# A nanobody against a bacterial L,D-transpeptidase domain protein

The surface covered by the nanobody spanned two helices and the neighbouring strands of a bacterial protein containing an L,D-transpeptidase catalytic domain. It mixed aromatic and aliphatic side chains with several arginines. All structures and binding outcomes here were computed, not measured.

Target sequence: MRFLILLLVSGWALAAQASPNGSLEAVMERLDEDAGERIAARFEQAGVDYPPQRVQLIALKESRRLELWAYSRQRWWFIHDYAIFAASGEAGPKLREGDKQVPEGFYRIVGLNPNSHFHLSMRLNYPNAFDWVQAGREDRHSPGSNIYIHGSAWSAGCLAIGNHYIEELFYLVARLGVEKAAVLIVPYDFRSRAVTTAEEPVWLDELYRYLKLRLAKFPLSEKRLGCGLGCARVGYGAQLAPN

Starting nanobody: QVQLQESGGGLVQAGGSLRLSCAASGNIFELEVMGWYRQAPGKERELVASIIWSIFRDYADSVKGRFTISRDNAKNTVYLQMNSLKPEDTAVYYCAAAQNDGPPSLGRRESAYNYWGQGTQVTVSS

Computed backbone of the complex, before any changes:
Amino acid sequence: MRFLILLLVSGWALAAQASPNGSLEAVMERLDEDAGERIAARFEQAGVDYPPQRVQLIALKESRRLELWAYSRQRWWFIHDYAIFAASGEAGPKLREGDKQVPEGFYRIVGLNPNSHFHLSMRLNYPNAFDWVQAGREDRHSPGSNIYIHGSAWSAGCLAIGNHYIEELFYLVARLGVEKAAVLIVPYDFRSRAVTTAEEPVWLDELYRYLKLRLAKFPLSEKRLGCGLGCARVGYGAQLAPN
Amino acid sequence: QVQLQESGGGLVQAGGSLRLSCAASGNIFELEVMGWYRQAPGKERELVASIIWSIFRDYADSVKGRFTISRDNAKNTVYLQMNSLKPEDTAVYYCAAAQNDGPPSLGRRESAYNYWGQGTQVTVSS
């Protein structure tokens, strides 16, 4: 009985050492032996060279999925599909600061925070140039800011993917460099459903047609599932919410 | 490093047409904003046209209806089709591109553009 208690105390000490505090370099060193191995294994499972030349993340707001695609050997390959634990708001773009909407569009990762209150976070360039132009044409001066992909399970306009999943993606993006990662955010999967837009804002149909064209570069037929059939569907072996 | 290379400039008579091309190269995913500026002798450099991705286009008033900007994302190339050319269009034409990394790049502010070509001369004779 006394030795079992001592083993539990030892397990606690190891868990406490997993905190991702410190410089980017220090956090990457801590992530290397776990998250680094996990992301490399996902590339191995997909049969894709690691590290890739570039990556595309695809957030599907309705289904709460975040797809990872990698560019290698002159084409895009599906790597893995992650659950989104929280994404506040509804279908539709982000228009205003404080509206708690997750934006829709084509974005880039422009910052990495190894010391986030949400474990780790990756900042998007919302508002992008398209968002700013539409805000200006509509006399909107505060389209919002501070949109992240981050850990934990809470969000007010961001994409929360849990600590386990953010560790993998943060490690991958930090290793590649942020300039080699892009993020496509859509209300639902335009590869399987027709675009349907509200009458307002009047530019929404144009945006969604553009996002559909971008999404077509990542066809469902390439989303091979662990079902062994070369499936174009996602959801098999779905990742559990880490933490 | 992003590098921009213009082509298609030259001498043309008034009323004629030219097509400028600008190819972007380097380790870049996709430039968010691309555009054309021009500078006539003794004048300030001015926006001619800009494009966000391949869908939002903006033009200087002096070229609306005569010039068309377009973009081929597969070739990472932007084009300026210039029709009904006037002697006043004579200038060095510069290709420019931006990634939006901070305060808004509206496609109209010269300081928002991170990358510039060397320029190509367009001369319109009367």

Numbering is sequential along each chain, with no antibody scheme. Substitutions were made in the nanobody, and each mutant was compared with the template, the best design up to that point.

## The helix carrying target Trp132 and Val133

Asn100→Gly with Pro104→Ala, both in CDR3, made computed binding go up, and this mutant became the template. Asn100 had hydrogen-bonded to the backbone of target Pro127, and Pro104 had rested on target Trp132. The replacements made little contact, but binder Glu32 gained a hydrogen bond to the backbone of target Phe130. A more flexible loop may have let the binder settle.

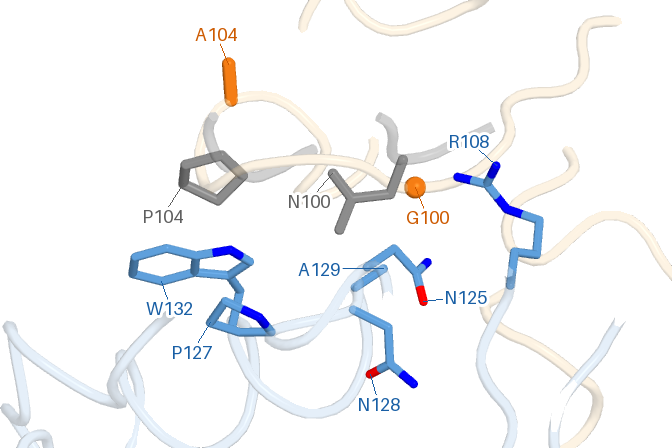
Asn100→Gly and Pro104→Ala near target Pro127, Asn128 and Trp132, with old side chains gray, new ones orange and target residues blue. These views use one predicted model apiece and draw its polar contacts as dashes; the text counts only contacts that most of the models share.

Ile52→Phe and Phe56→Tyr in CDR2 sent computed binding sharply down, leaving no reliable pose. Ile52 had fitted against target Ala129, Phe130 and Val133, and Phe56 against Val133 and Arg137. A ring at 52 may have been too bulky, though the pair was not separated.

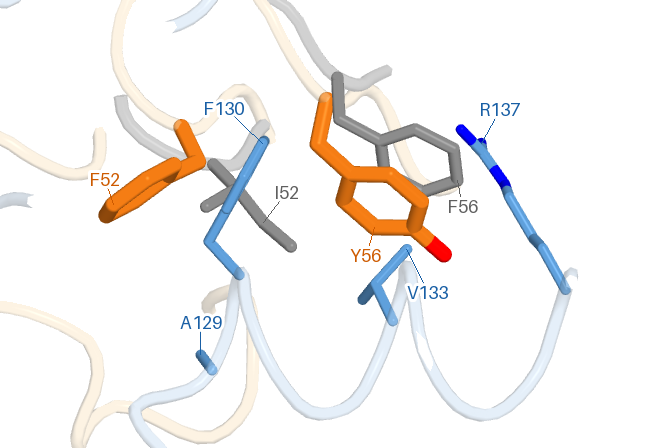
Ile52→Phe and Phe56→Tyr beside target Ala129, Phe130, Val133 and Arg137.

With Phe56→Val in CDR2 and Pro103→Met in CDR3, computed binding fell steeply and the binder could not be placed with confidence. Valine offered less surface to target Val133 and Arg137, while methionine replaced a rigid ring lying on target Trp132. Either could have mattered.

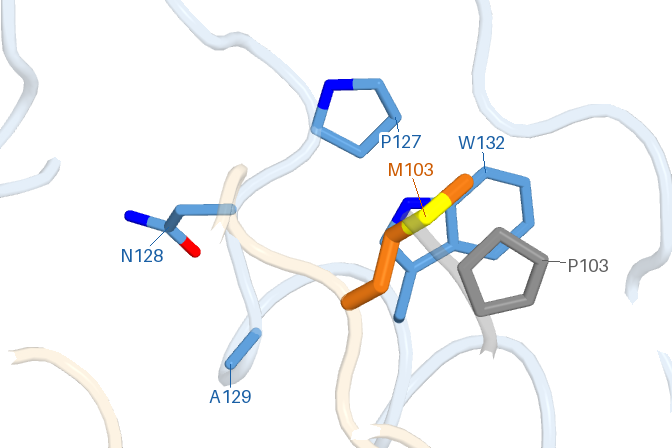
Pro103→Met near target Asn128 and Trp132, with the mutant laid onto the template's pose.

## The flanks at target Tyr210 and Arg108

Ile55→Tyr in CDR2, paired with Gly100→Glu in CDR3, lowered computed binding greatly. Ile55 had touched target Phe130, Glu206 and Tyr210; tyrosine traded Phe130 for Leu213. Glu100 only grazed target Arg108 and Asn125, and binder Glu30 lost its hydrogen bond to Tyr210, suggesting that the larger side chains had shifted the binder.

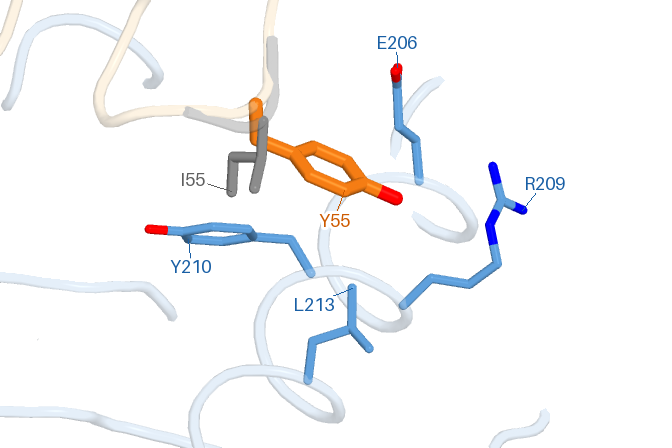
Ile55→Tyr near target Glu206, Tyr210 and Leu213, with the old binder laid onto the new pose.

Computed binding went far down with Ile28→Lys and Glu32→Asn in CDR1. The backbone hydrogen bond from position 28 to target Arg54 disappeared. Glu32 had bonded to the backbone of target Ala129 and Phe130, whereas asparagine merely brushed Arg108. A carboxylate probably suited the exposed amides at that helix's start, and lysine may have been unwelcome beside an arginine.

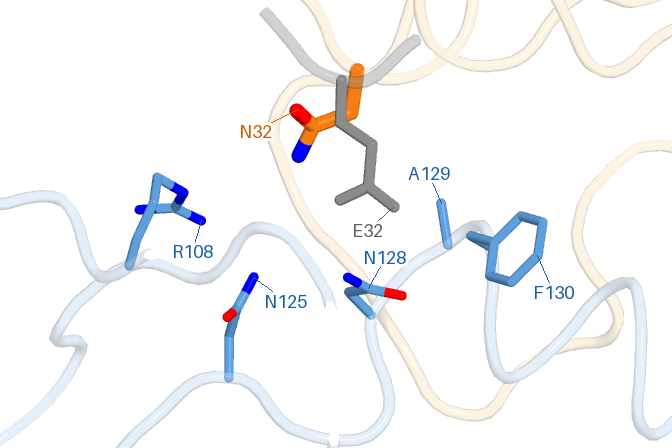
Glu32→Asn near target Arg108, Ala129 and Phe130.

The CDR3 pair Gly100→Leu and Pro103→Val brought a large drop in computed binding, with no dependable pose. Gly100 had skimmed target Pro127, Asn128 and Ala129, a largely polar stretch that may have suited leucine poorly. The proline against target Trp132 was also gone.

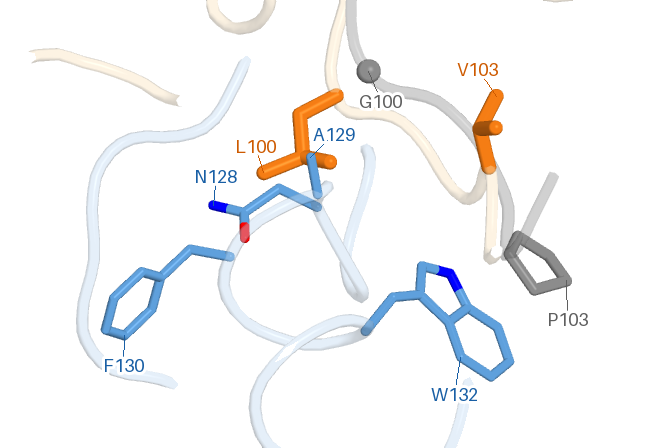
Gly100→Leu and Pro103→Val near target Asn128, Ala129 and Trp132, with the mutant laid onto the template's pose.

Gly100→Thr alone left computed binding about level, and the template was kept. Threonine hydrogen-bonded to target Asn125 and, through its backbone, to Arg108. Binder Glu32 gained a salt bridge to Arg108 but lost its bond to the Phe130 backbone, so gains and losses may have cancelled.

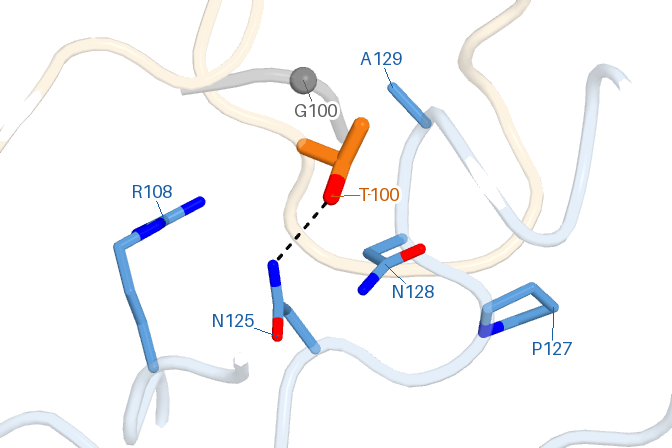
Gly100→Thr among target Arg108, Asn125, Asn128 and Ala129.

## The hydrophobic patch around target Phe130 and its rim

Ile52→Trp with Phe56→Val drove computed binding far down. The binder adopted a different pose: Trp52 reached target Phe106 and Tyr210, leaving Ala129 and Val133, while Val56 moved onto Ala129 and Phe130. This larger-and-smaller pair apparently could not reproduce the original fit of CDR2.

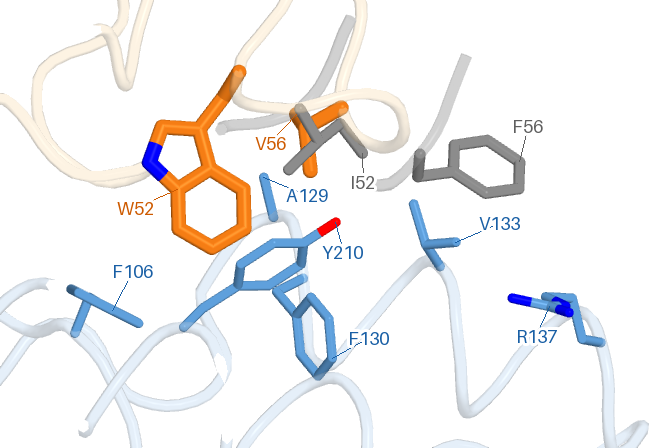
Ile52→Trp and Phe56→Val with target Phe106, Ala129, Phe130, Val133 and Tyr210.

After Ile28→Thr in CDR1 and Trp53→Tyr in CDR2, computed binding dropped heavily and no credible pose emerged. Trp53 had nestled among target Phe106, Phe130 and Tyr210, an aromatic cluster that a smaller ring might fill less well. The substitution beside target Arg54 could also have contributed.

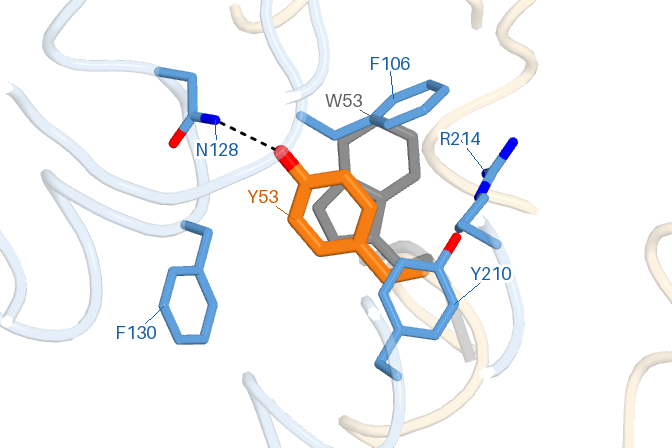
Trp53→Tyr among target Phe106, Phe130 and Tyr210.

Glu30→Leu in CDR1 plus Ser54→Trp in CDR2 moved computed binding down. Glu30 had formed a salt bridge with target Arg214 and a hydrogen bond with Tyr210; leucine could make neither and lay against Arg108. Ser54 had scarcely reached Tyr210, and tryptophan found no lasting partner to offset the loss.

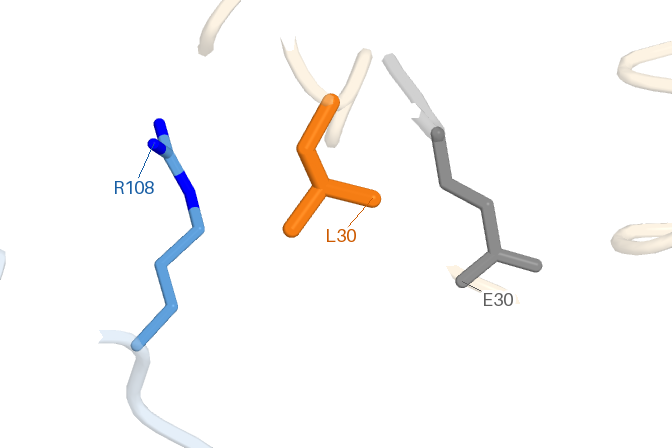
Glu30→Leu beside target Arg108, with the old binder laid onto the new pose.

Computed binding went down with Ile55→Asn alone. Asparagine kept contact with target Tyr210 but not Phe130 or Glu206, and binder Glu30 lost its bond to Tyr210. A compact nonpolar side chain seemed better suited to lying between the two target rings.

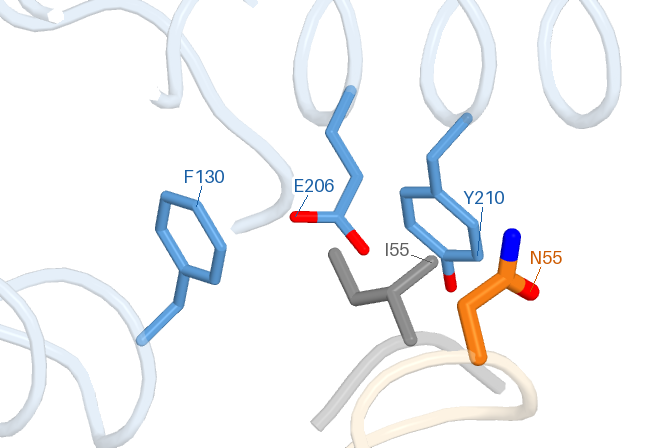
Ile55→Asn beside target Phe130, Glu206 and Tyr210.

## The CDR3 edge and the neighbouring loop contacts

Gly102→Leu in CDR3 sent computed binding sharply up, giving a new template. Like glycine, leucine hardly touched target Trp132, so its own contacts did not explain the gain. Binder Asp101, however, now met target Val110 and formed a salt bridge with Arg123, and Ala104 replaced Pro103 against Trp132. Leucine may have favored a better loop shape, outweighing the loss of Glu32's bond to target Phe130.

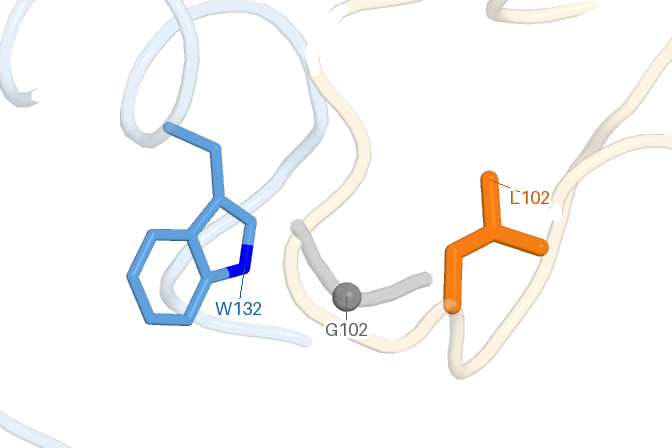
Gly102→Leu beside target Trp132.

Leu31→Ile in CDR1 with Phe56→Tyr in CDR2 raised computed binding, and both were carried forward. Position 31 made no steady target contact before or after, and Tyr56 lay on target Val133 and Arg137 as phenylalanine had. The contacts left the gain unexplained. Tolerance of Tyr56 did suggest that Ile52→Phe had been the trouble in their earlier pairing.

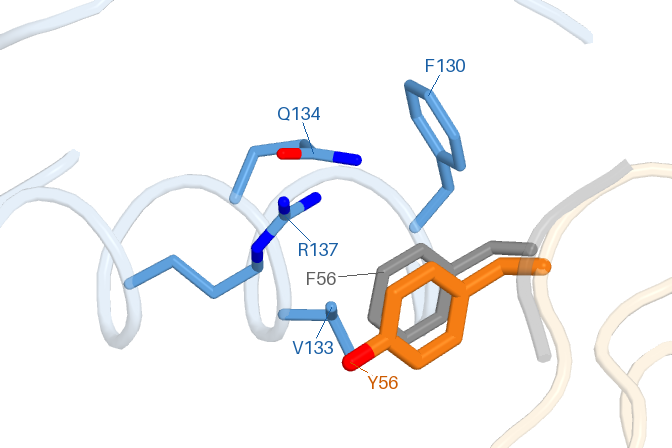
Phe56→Tyr beside target Val133, Gln134 and Arg137.

Ile28→Tyr in CDR1 and Ile52→Tyr in CDR2 took computed binding far down. Tyr28 retained the backbone bond to target Arg54 but lost isoleucine's packing on Arg54, Glu179 and Lys180. Tyr52 bonded to the backbone of target Phe130 yet left Val133, and binder Glu32 came away from Ala129. The ring may have crowded the start of the helix.

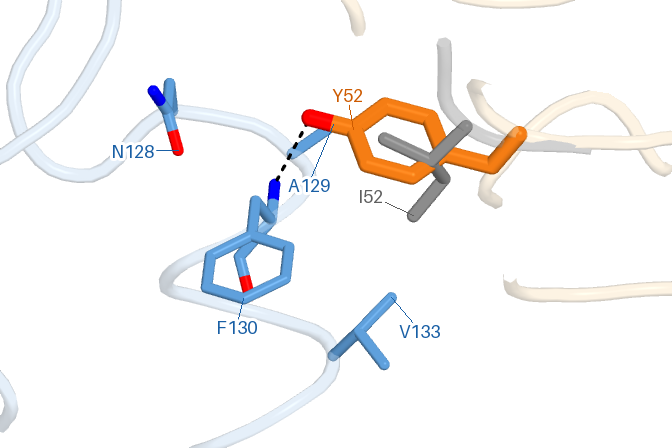
Ile52→Tyr near target Ala129, Phe130 and Val133.

A steep fall in computed binding followed Gln99→Lys in CDR3. Glutamine had hydrogen-bonded to target Arg108; lysine did so only through its backbone and brought a like charge near the arginine. Binder Glu32 gained a salt bridge there, but Ile28 lost target Arg54 and Glu179, suggesting that the disturbance spread to CDR1.

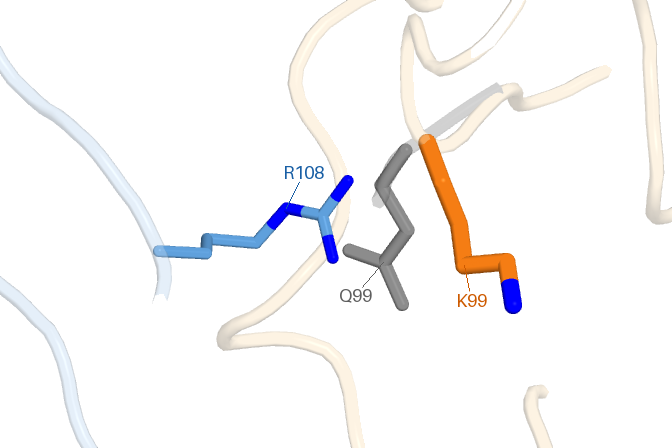
Gln99→Lys beside target Arg108.

Ile28→Asn with Ile52→Phe pushed computed binding far down, and no pose was trustworthy. Both isoleucines had supplied close packing, one beside target Arg54 and the other against Ala129, Phe130 and Val133. Every aromatic tried at 52 had fared badly, though always alongside another substitution.

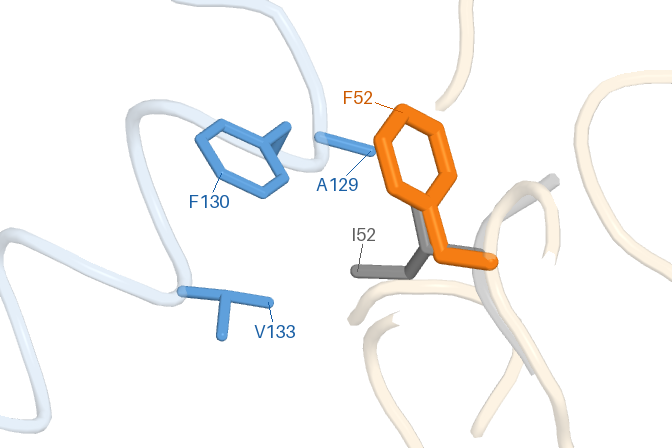
Ile52→Phe against target Ala129, Phe130 and Val133.

## The whole interface

The best design carried Leu31→Ile, Phe56→Tyr, Asn100→Gly, Gly102→Leu and Pro104→Ala. Its computed binding was far above that of the starting nanobody, and its interface was predicted with confidence.

Final nanobody: QVQLQESGGGLVQAGGSLRLSCAASGNIFEIEVMGWYRQAPGKERELVASIIWSIYRDYADSVKGRFTISRDNAKNTVYLQMNSLKPEDTAVYYCAAAQGDLPASLGRRESAYNYWGQGTQVTVSS

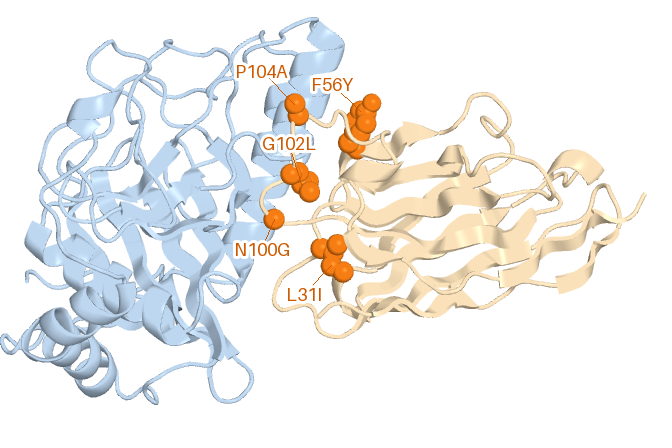
The whole final complex, with the target pale blue, the binder pale orange and side chains that differ from the start as orange spheres.

The predictions favored a hydrophobic CDR2 around target Phe130: branched aliphatic residues at binder positions 52 and 55, tryptophan at 53, and an aromatic ring at 56 against target Val133 and Arg137. In CDR1, the favored design had Ile28 and Phe29 on the surface around target Arg54, with carboxylates at 30 for target Arg214 and at 32 for the Ala129 backbone.

In CDR3, the predictions favored neutral Gln99 beside target Arg108, a small residue at 100, and Leu102, which accompanied the salt bridge from Asp101 to target Arg123. Pro103, Ala104 and Leu106 met target Trp132.

The clearest things to avoid were lysine at 99 and asparagine at 55, each unfavorable alone. Paired substitutions also argued, less directly, against aromatics at 52, valine at 56, and replacing Ile28, Trp53, Pro103 or either of those CDR1 glutamates.